# Nanobody mutations against a menaquinone-dependent protoporphyrinogen IX oxidase

Target, the menaquinone-dependent protoporphyrinogen IX oxidase sequence from Nonomuraea: MRVAIIVDRTGPDRLLADWLAERACEEGYEVDLIDLAQAADLEPWLEDADVLVVVTPCALPPGKPIIQI

Starting nanobody, numbered sequentially along the chain: QVQLVESGGGLVQAGGSLRLSCAVSGRTSGDFSAGWFRQAPGKEREFVAGITWRRGRTYVADSAKGRFTISRDNAKNSVYLQMDSLKPEDTALYYCAAFATRYNIIGTEPSDYSYWGQGTQVTVSS

Co-folded model of the target and the binder:
Amino acid sequence: MRVAIIVDRTGPDRLLADWLAERACEEGYEVDLIDLAQAADLEPWLEDADVLVVVTPCALPPGKPIIQI
Amino acid sequence: QVQLVESGGGLVQAGGSLRLSCAVSGRTSGDFSAGWFRQAPGKEREFVAGITWRRGRTYVADSAKGRFTISRDNAKNSVYLQMDSLKPEDTALYYCAAFATRYNIIGTEPSDYSYWGQGTQVTVSS
Repeated sequence: MRVAIIVDRTGPDRLLADWLAERACEEGYEVDLIDLAQAADLEPWLEDADVLVVVTPCALPPGKPIIQI
Repeated sequence: QVQLVESGGGLVQAGGSLRLSCAVSGRTSGDFSAGWFRQAPGKEREFVAGITWRRGRTYVADSAKGRFTISRDNAKNSVYLQMDSLKPEDTALYYCAAFATRYNIIGTEPSDYSYWGQGTQVTVSS
């Protein structure tokens, strides 16, 4: 299972997102930690994710399970 | 021990192109991210571009966007920086850097990186 964690790492949520990524790796998930400041087009970064964990609110493609923090 | 060796720097006229190479050696069995930083005299080391090794995701700093491209060659254990449309303000010592990561993140601060090359000089004349 692949988890995409979405955050603006220039903002206040950086440490929480980094902690969540580390926890998800420890649980055996494949993790992509996606910095909104770096992702000019978000969709290619998310296409193979099974679930999205949204730490910083953003516009998202439809059809994937979303966990908002 | 991971070691990084840069090459490809030199003198080039404004509007010209250079390709920098970074050979990565040592223990690299895990995933990692690599990047290029630069430091002009009297300035702090600044992020230029980064790449995640396994997934090949890239990010380029605003000052270089549209002009510089980062890439990697898995077979040669090498990272490249293609620099086009060079300007005199691109003159700097360019460093390759890397850090181990499990979750495909690119660092934009020098403190994010554990391994550093010795640098290669790029000089752009007007």

All structures and binding effects here are computed predictions, not measurements.

## Trial 1

With p.Tyr103Gly and p.Ile106Leu in CDR3, the nanobody is predicted to bind far worse than its parent, the starting design. Its Tyr103 had covered the target's helical Ala21 and Cys25 and strand residues Val31 and Leu33. Glycine cannot fill this hydrophobic patch, a likely cost, though the mutant has no reliable pose.

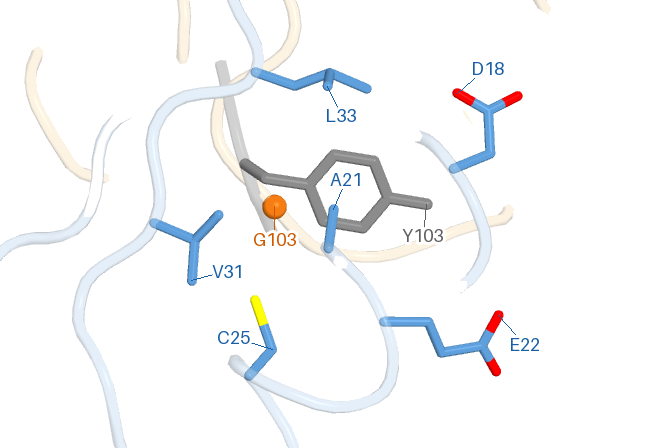
Position 103 in p.Tyr103Gly, near target Ala21, Cys25, Val31 and Leu33, with the old side chain gray, the new orange and the target blue. Throughout, dashed lines are the polar contacts of just the one model drawn; the text goes by what most predictions agree on, which may be fewer bonds.

## Trial 2

The CDR3 pair p.Arg102Leu and p.Tyr103Ala also sends computed binding far down. Leucine cannot reproduce Arg102's side-chain hydrogen bond to the backbone of target Cys25, and alanine is much smaller than tyrosine. Either could matter, as the complex is unresolved.

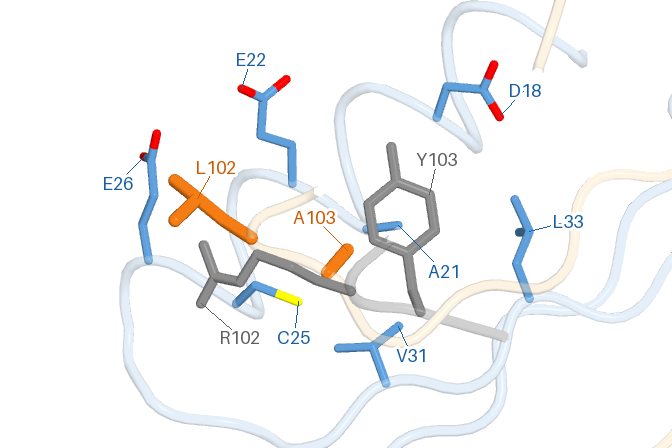
p.Arg102Leu and p.Tyr103Ala beside target Ala21, Cys25, Val31 and Leu33.

## Trial 3

Combining p.Thr58Val in CDR2 with p.Ile106Tyr gives a poorer predicted binder. Thr58 only grazed target Trp45, and Ile106 bonded to target Gln38 through its backbone, which tyrosine could also do. These contacts do not explain the decline, and the new pose is uncertain.

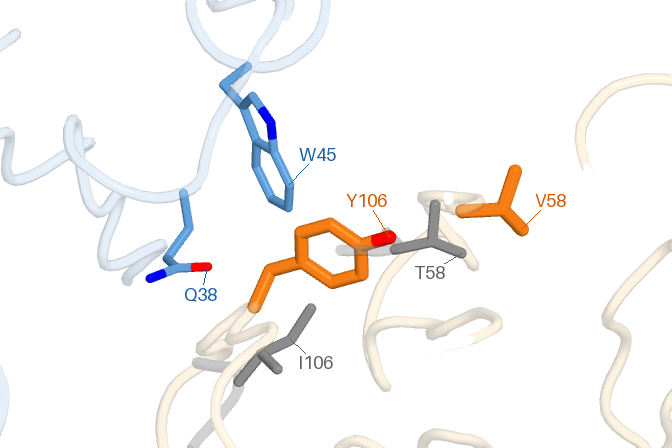
p.Thr58Val and p.Ile106Tyr with target Gln38 and Trp45.

## Trial 4

Predicted binding is reduced by p.Tyr103Asn, p.Asn104Tyr and p.Ile105Trp. Besides Tyr103's packing, this disturbs Asn104, which hydrogen-bonded to target Asp32, and Ile105, which lay against target Arg9 and Leu33. The new rings may fit poorly along the strand, but no dependable pose confirms it.

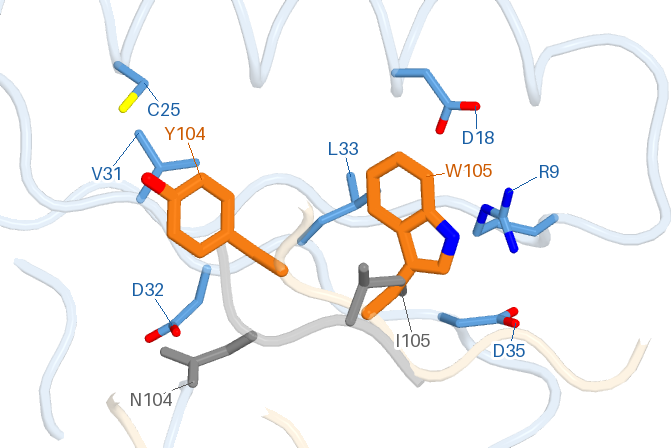
p.Asn104Tyr and p.Ile105Trp near target Arg9, Asp32 and Leu33.

## Trial 5

A design carrying p.Arg55Tyr and p.Arg57Gln in CDR2, plus p.Arg102Leu, is expected to be a much weaker binder. Arg55 had formed salt bridges with target Asp32 and Asp48, and Arg57 with Asp32. Stripping positive charge from this acidic surface plausibly hurts, although the mutant cannot be placed reliably.

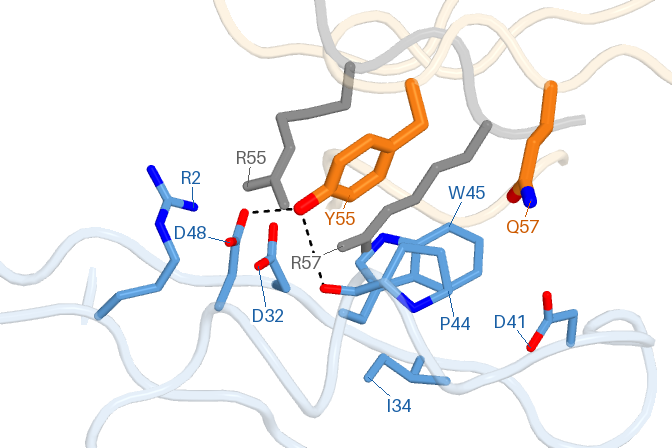
p.Arg55Tyr and p.Arg57Gln around target Asp32, Trp45 and Asp48.

## Trial 6

Computed binding goes down with p.Arg55His and p.Thr58Ser, which again yield no trustworthy pose. Histidine is shorter than arginine and mostly neutral, so is unlikely to bridge target Asp32 and Asp48. Since Thr58 hardly meets the target, position 55 is the likelier cause.

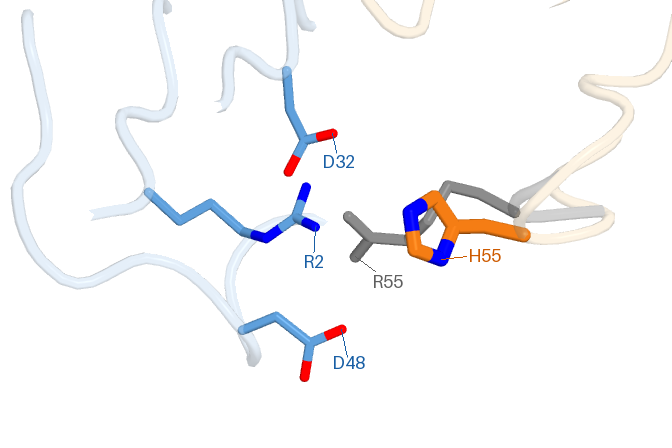
p.Arg55His with target Arg2, Asp32 and Asp48.

## Trial 7

With p.Thr108Gln and p.Asp112Glu in CDR3, predicted binding is greatly improved. Thr108 only brushed target Gln38, whereas glutamine rests against it and makes a hydrogen bond. Asp112 scarcely reached target Arg14, whereas glutamate forms salt bridges with Arg9 and Arg14. Extra length seems to bring both polar groups within range.

Nearby, the nanobody's Arg102 gains a salt bridge to target Glu22. Asn104 now pairs its backbone with target Val31 and Leu33, replacing Tyr103's backbone bond to Leu33. This design becomes the parent.

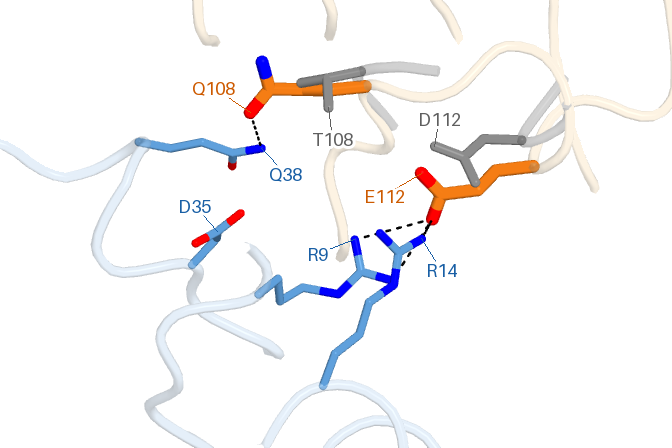
p.Thr108Gln and p.Asp112Glu facing target Arg9, Arg14 and Gln38.

## Trial 8

Introducing p.Tyr59Leu in CDR2 with p.Tyr103Ile and p.Ile105Ser makes a much poorer predicted binder. Leu59 still meets target Gln38, but Ile103 misses Cys25 and Leu33, and Ser105 misses Arg9. The Arg102 salt bridge also goes. Smaller side chains apparently leave the CDR3 surface underfilled.

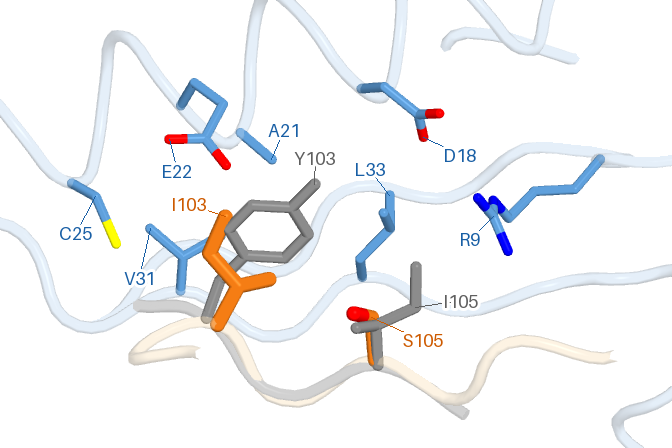
p.Tyr103Ile and p.Ile105Ser near target Arg9, Cys25 and Leu33.

## Trial 9

The nanobody is predicted to bind better with p.Ser29Val in CDR1, p.Thr52Ser in CDR2 and p.Gly107Val in CDR3. None of these positions had a persistent target contact, and only Val107 now grazes Arg9. The nanobody's Arg54 gains a salt bridge to target Glu30, while Glu112 comes unfavorably near target Asp18. The benefit may be indirect, through loop shape. All three mutations pass into the new parent.

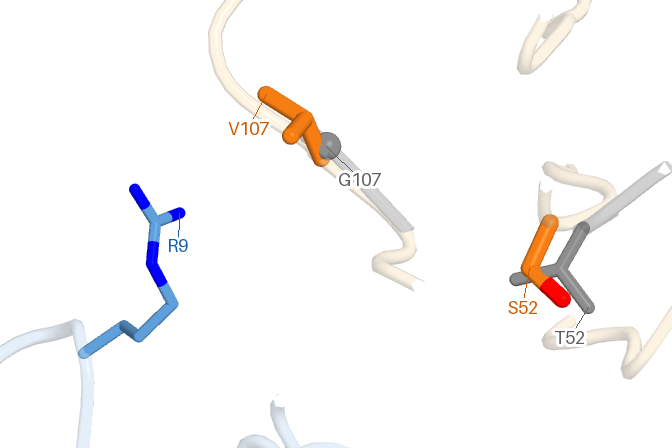
p.Thr52Ser and p.Gly107Val, with target Arg9.

## Trial 10

For p.Tyr59Phe with p.Asn104Ile, computed binding goes down. Phe59 retains contact with target Gln38, and Ile104 keeps the backbone pairing. Isoleucine, however, cannot make asparagine's side-chain hydrogen bonds to Asp32 and the Val31 backbone, suggesting that this site needs polarity as well as shape.

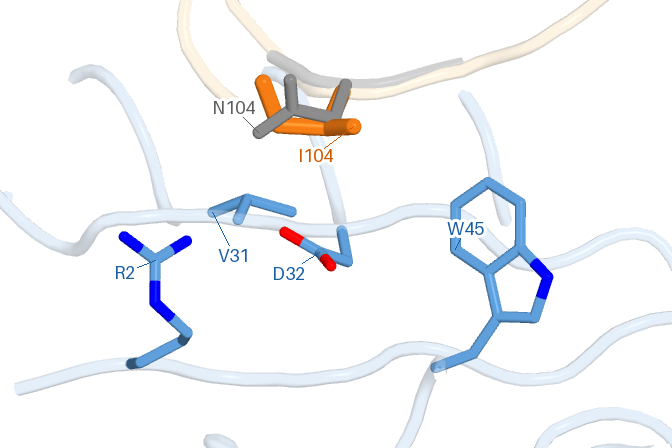
p.Asn104Ile beside target Val31 and Asp32.

## Trial 11

Pairing p.Tyr59His with p.Asn104Tyr greatly reduces predicted binding. His59 adds a hydrogen bond to the backbone of target Gln38, but Tyr104 loses the same side-chain bonds as isoleucine did. The Gln108 hydrogen bond and Arg54 salt bridge also disappear. Backbone pairing survives again, and again seems insufficient.

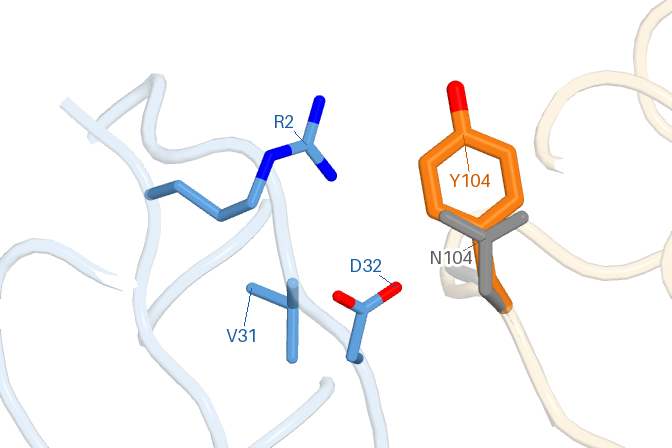
p.Asn104Tyr beside target Val31 and Asp32.

## Trial 12

Together, p.Arg57His, p.Tyr59Lys and p.Tyr103His are predicted to bind far worse. The parent residues had rested on target Trp45, Gln38 and the hydrophobic patch, respectively. A smaller, more polar ring may suit that patch poorly, but without a credible pose the effects cannot be separated.

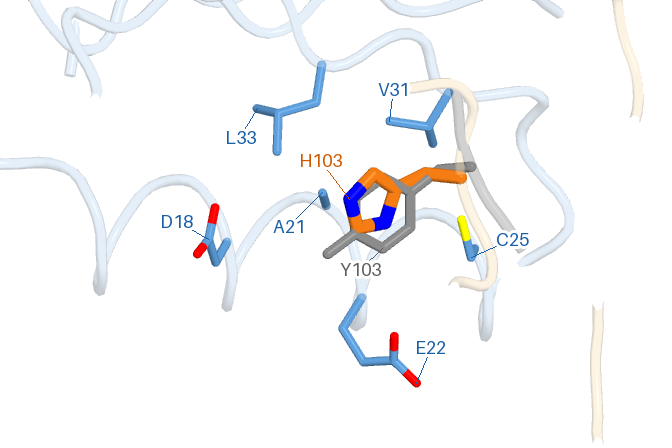
p.Tyr103His near target Ala21, Cys25, Val31 and Leu33.

## Trial 13

A much weaker binder is expected from p.Tyr59Gln and p.Tyr103Pro. Gln59 leaves target Gln38 for Trp45, and Pro103 loses Glu22 and Leu33. The nanobody's Ile106 packing and Gln108 hydrogen bond at Gln38 go too, so both parts of the interface probably suffer.

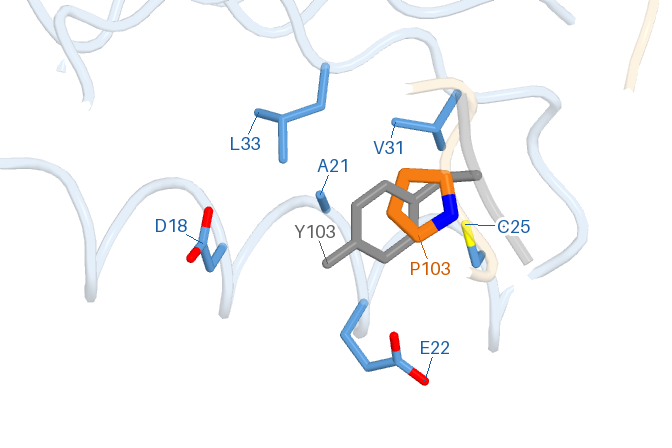
p.Tyr103Pro near target Ala21, Glu22, Cys25 and Leu33.

## Trial 14

Predicted binding is improved by p.Arg57Gly and p.Arg102Ser. Arg57 had lain against target Trp45 and hydrogen-bonded to its backbone, while Arg102 bridged to Glu22 and touched Cys25. Both replacements make only glancing contact, and the Arg54 salt bridge is lost.

In exchange, the nanobody's Ser52 and Arg55 settle against Trp45, and Tyr59 against target Asp41. Removing bulk may let CDR2 sit closer, though neither mutation is tested alone. Both enter the new parent.

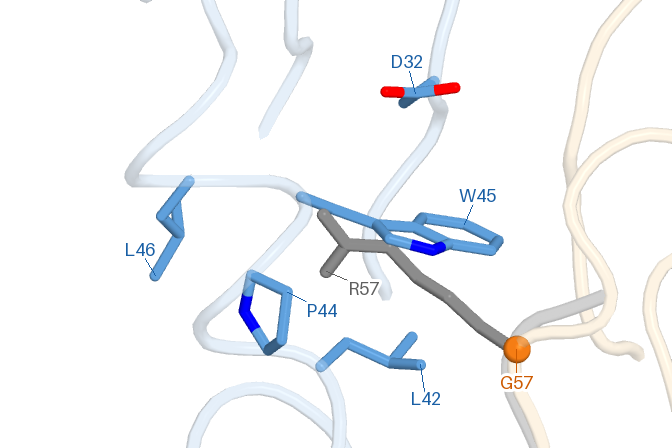
p.Arg57Gly near target Leu42 and Trp45.

## Trial 15

With p.Gly57Leu, p.Ser102Tyr and p.Ile105Val, the design is a poorer predicted binder. Leu57 gains packing against target Trp45, Tyr102 merely brushes Cys25, and Val105 keeps Leu33 but loses Arg9. The nanobody's Arg55 and Ile106 lose packing against target Asp48 and Leu42, respectively. Renewed bulk at 57, shortening at 105, or both could be responsible.

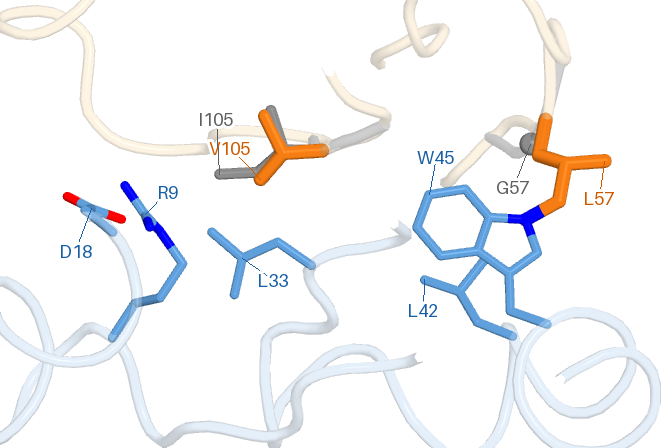
p.Gly57Leu and p.Ile105Val with target Arg9, Leu33, Leu42 and Trp45.

## Trial 16

Computed binding falls steeply with p.Gly57Asn, p.Tyr59Ser and p.Ile105Asn. Serine lacks the ring that covered target Gln38 and Asp41, and Asn105 puts a polar group where isoleucine met Leu33. Both are plausible costs, though no convincing pose emerges.

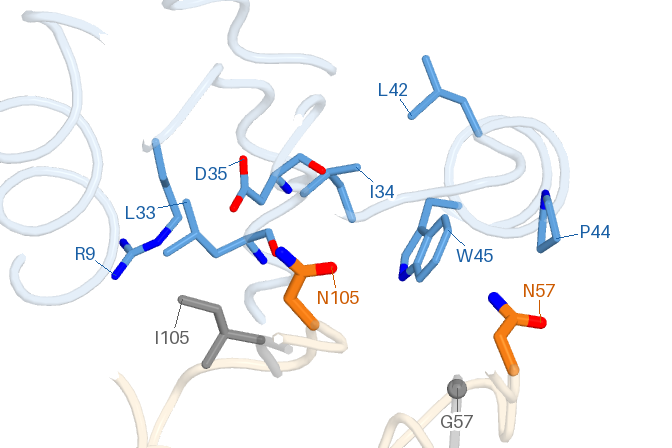
p.Gly57Asn and p.Ile105Asn near target Arg9, Leu33, Leu42 and Trp45.

## What this target favors

The best design comes from trial 14 and carries p.Ser29Val, p.Thr52Ser, p.Arg57Gly, p.Arg102Ser, p.Gly107Val, p.Thr108Gln and p.Asp112Glu. It is predicted to bind far better than the starting nanobody, with a confidently modelled interface.

Final sequence: QVQLVESGGGLVQAGGSLRLSCAVSGRTVGDFSAGWFRQAPGKEREFVAGISWRRGGTYVADSAKGRFTISRDNAKNSVYLQMDSLKPEDTALYYCAAFATSYNIIVQEPSEYSYWGQGTQVTVSS

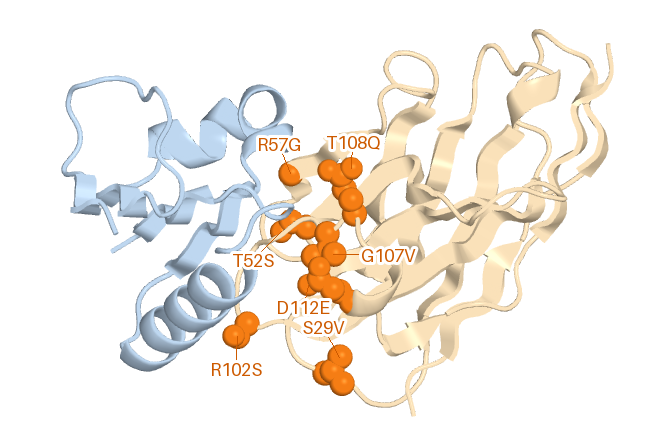
The final complex, with the target pale blue, the nanobody pale orange and side chains differing from the start as orange spheres.

The predictions favor a CDR3 that pairs with the target's Val31 to Leu33 strand. It uses a large aromatic, Tyr103, over the hydrophobic patch, a compact amide, Asn104, at target Asp32, and hydrophobic Ile105 and Ile106 against target Leu33 and Leu42. Polar side chains need reach: Gln108 to target Gln38, and Glu112 to target Arg9 and Arg14.

In CDR2, they favor positive Arg55 between target Asp32 and Asp48, despite nearby target Arg2, and Tyr59 against target Gln38 and Asp41. Framework Lys65 adds a salt bridge to Asp41. Small residues suit 57 and 102, at least together, leaving Ser52 and Arg55 against target Trp45.

Since mutations always come in groups, individual preferences remain inferences. The predictions argue against shrinking Tyr103 or Ile105, replacing Asn104 with a hydrophobic or aromatic residue, or removing the charge at 55.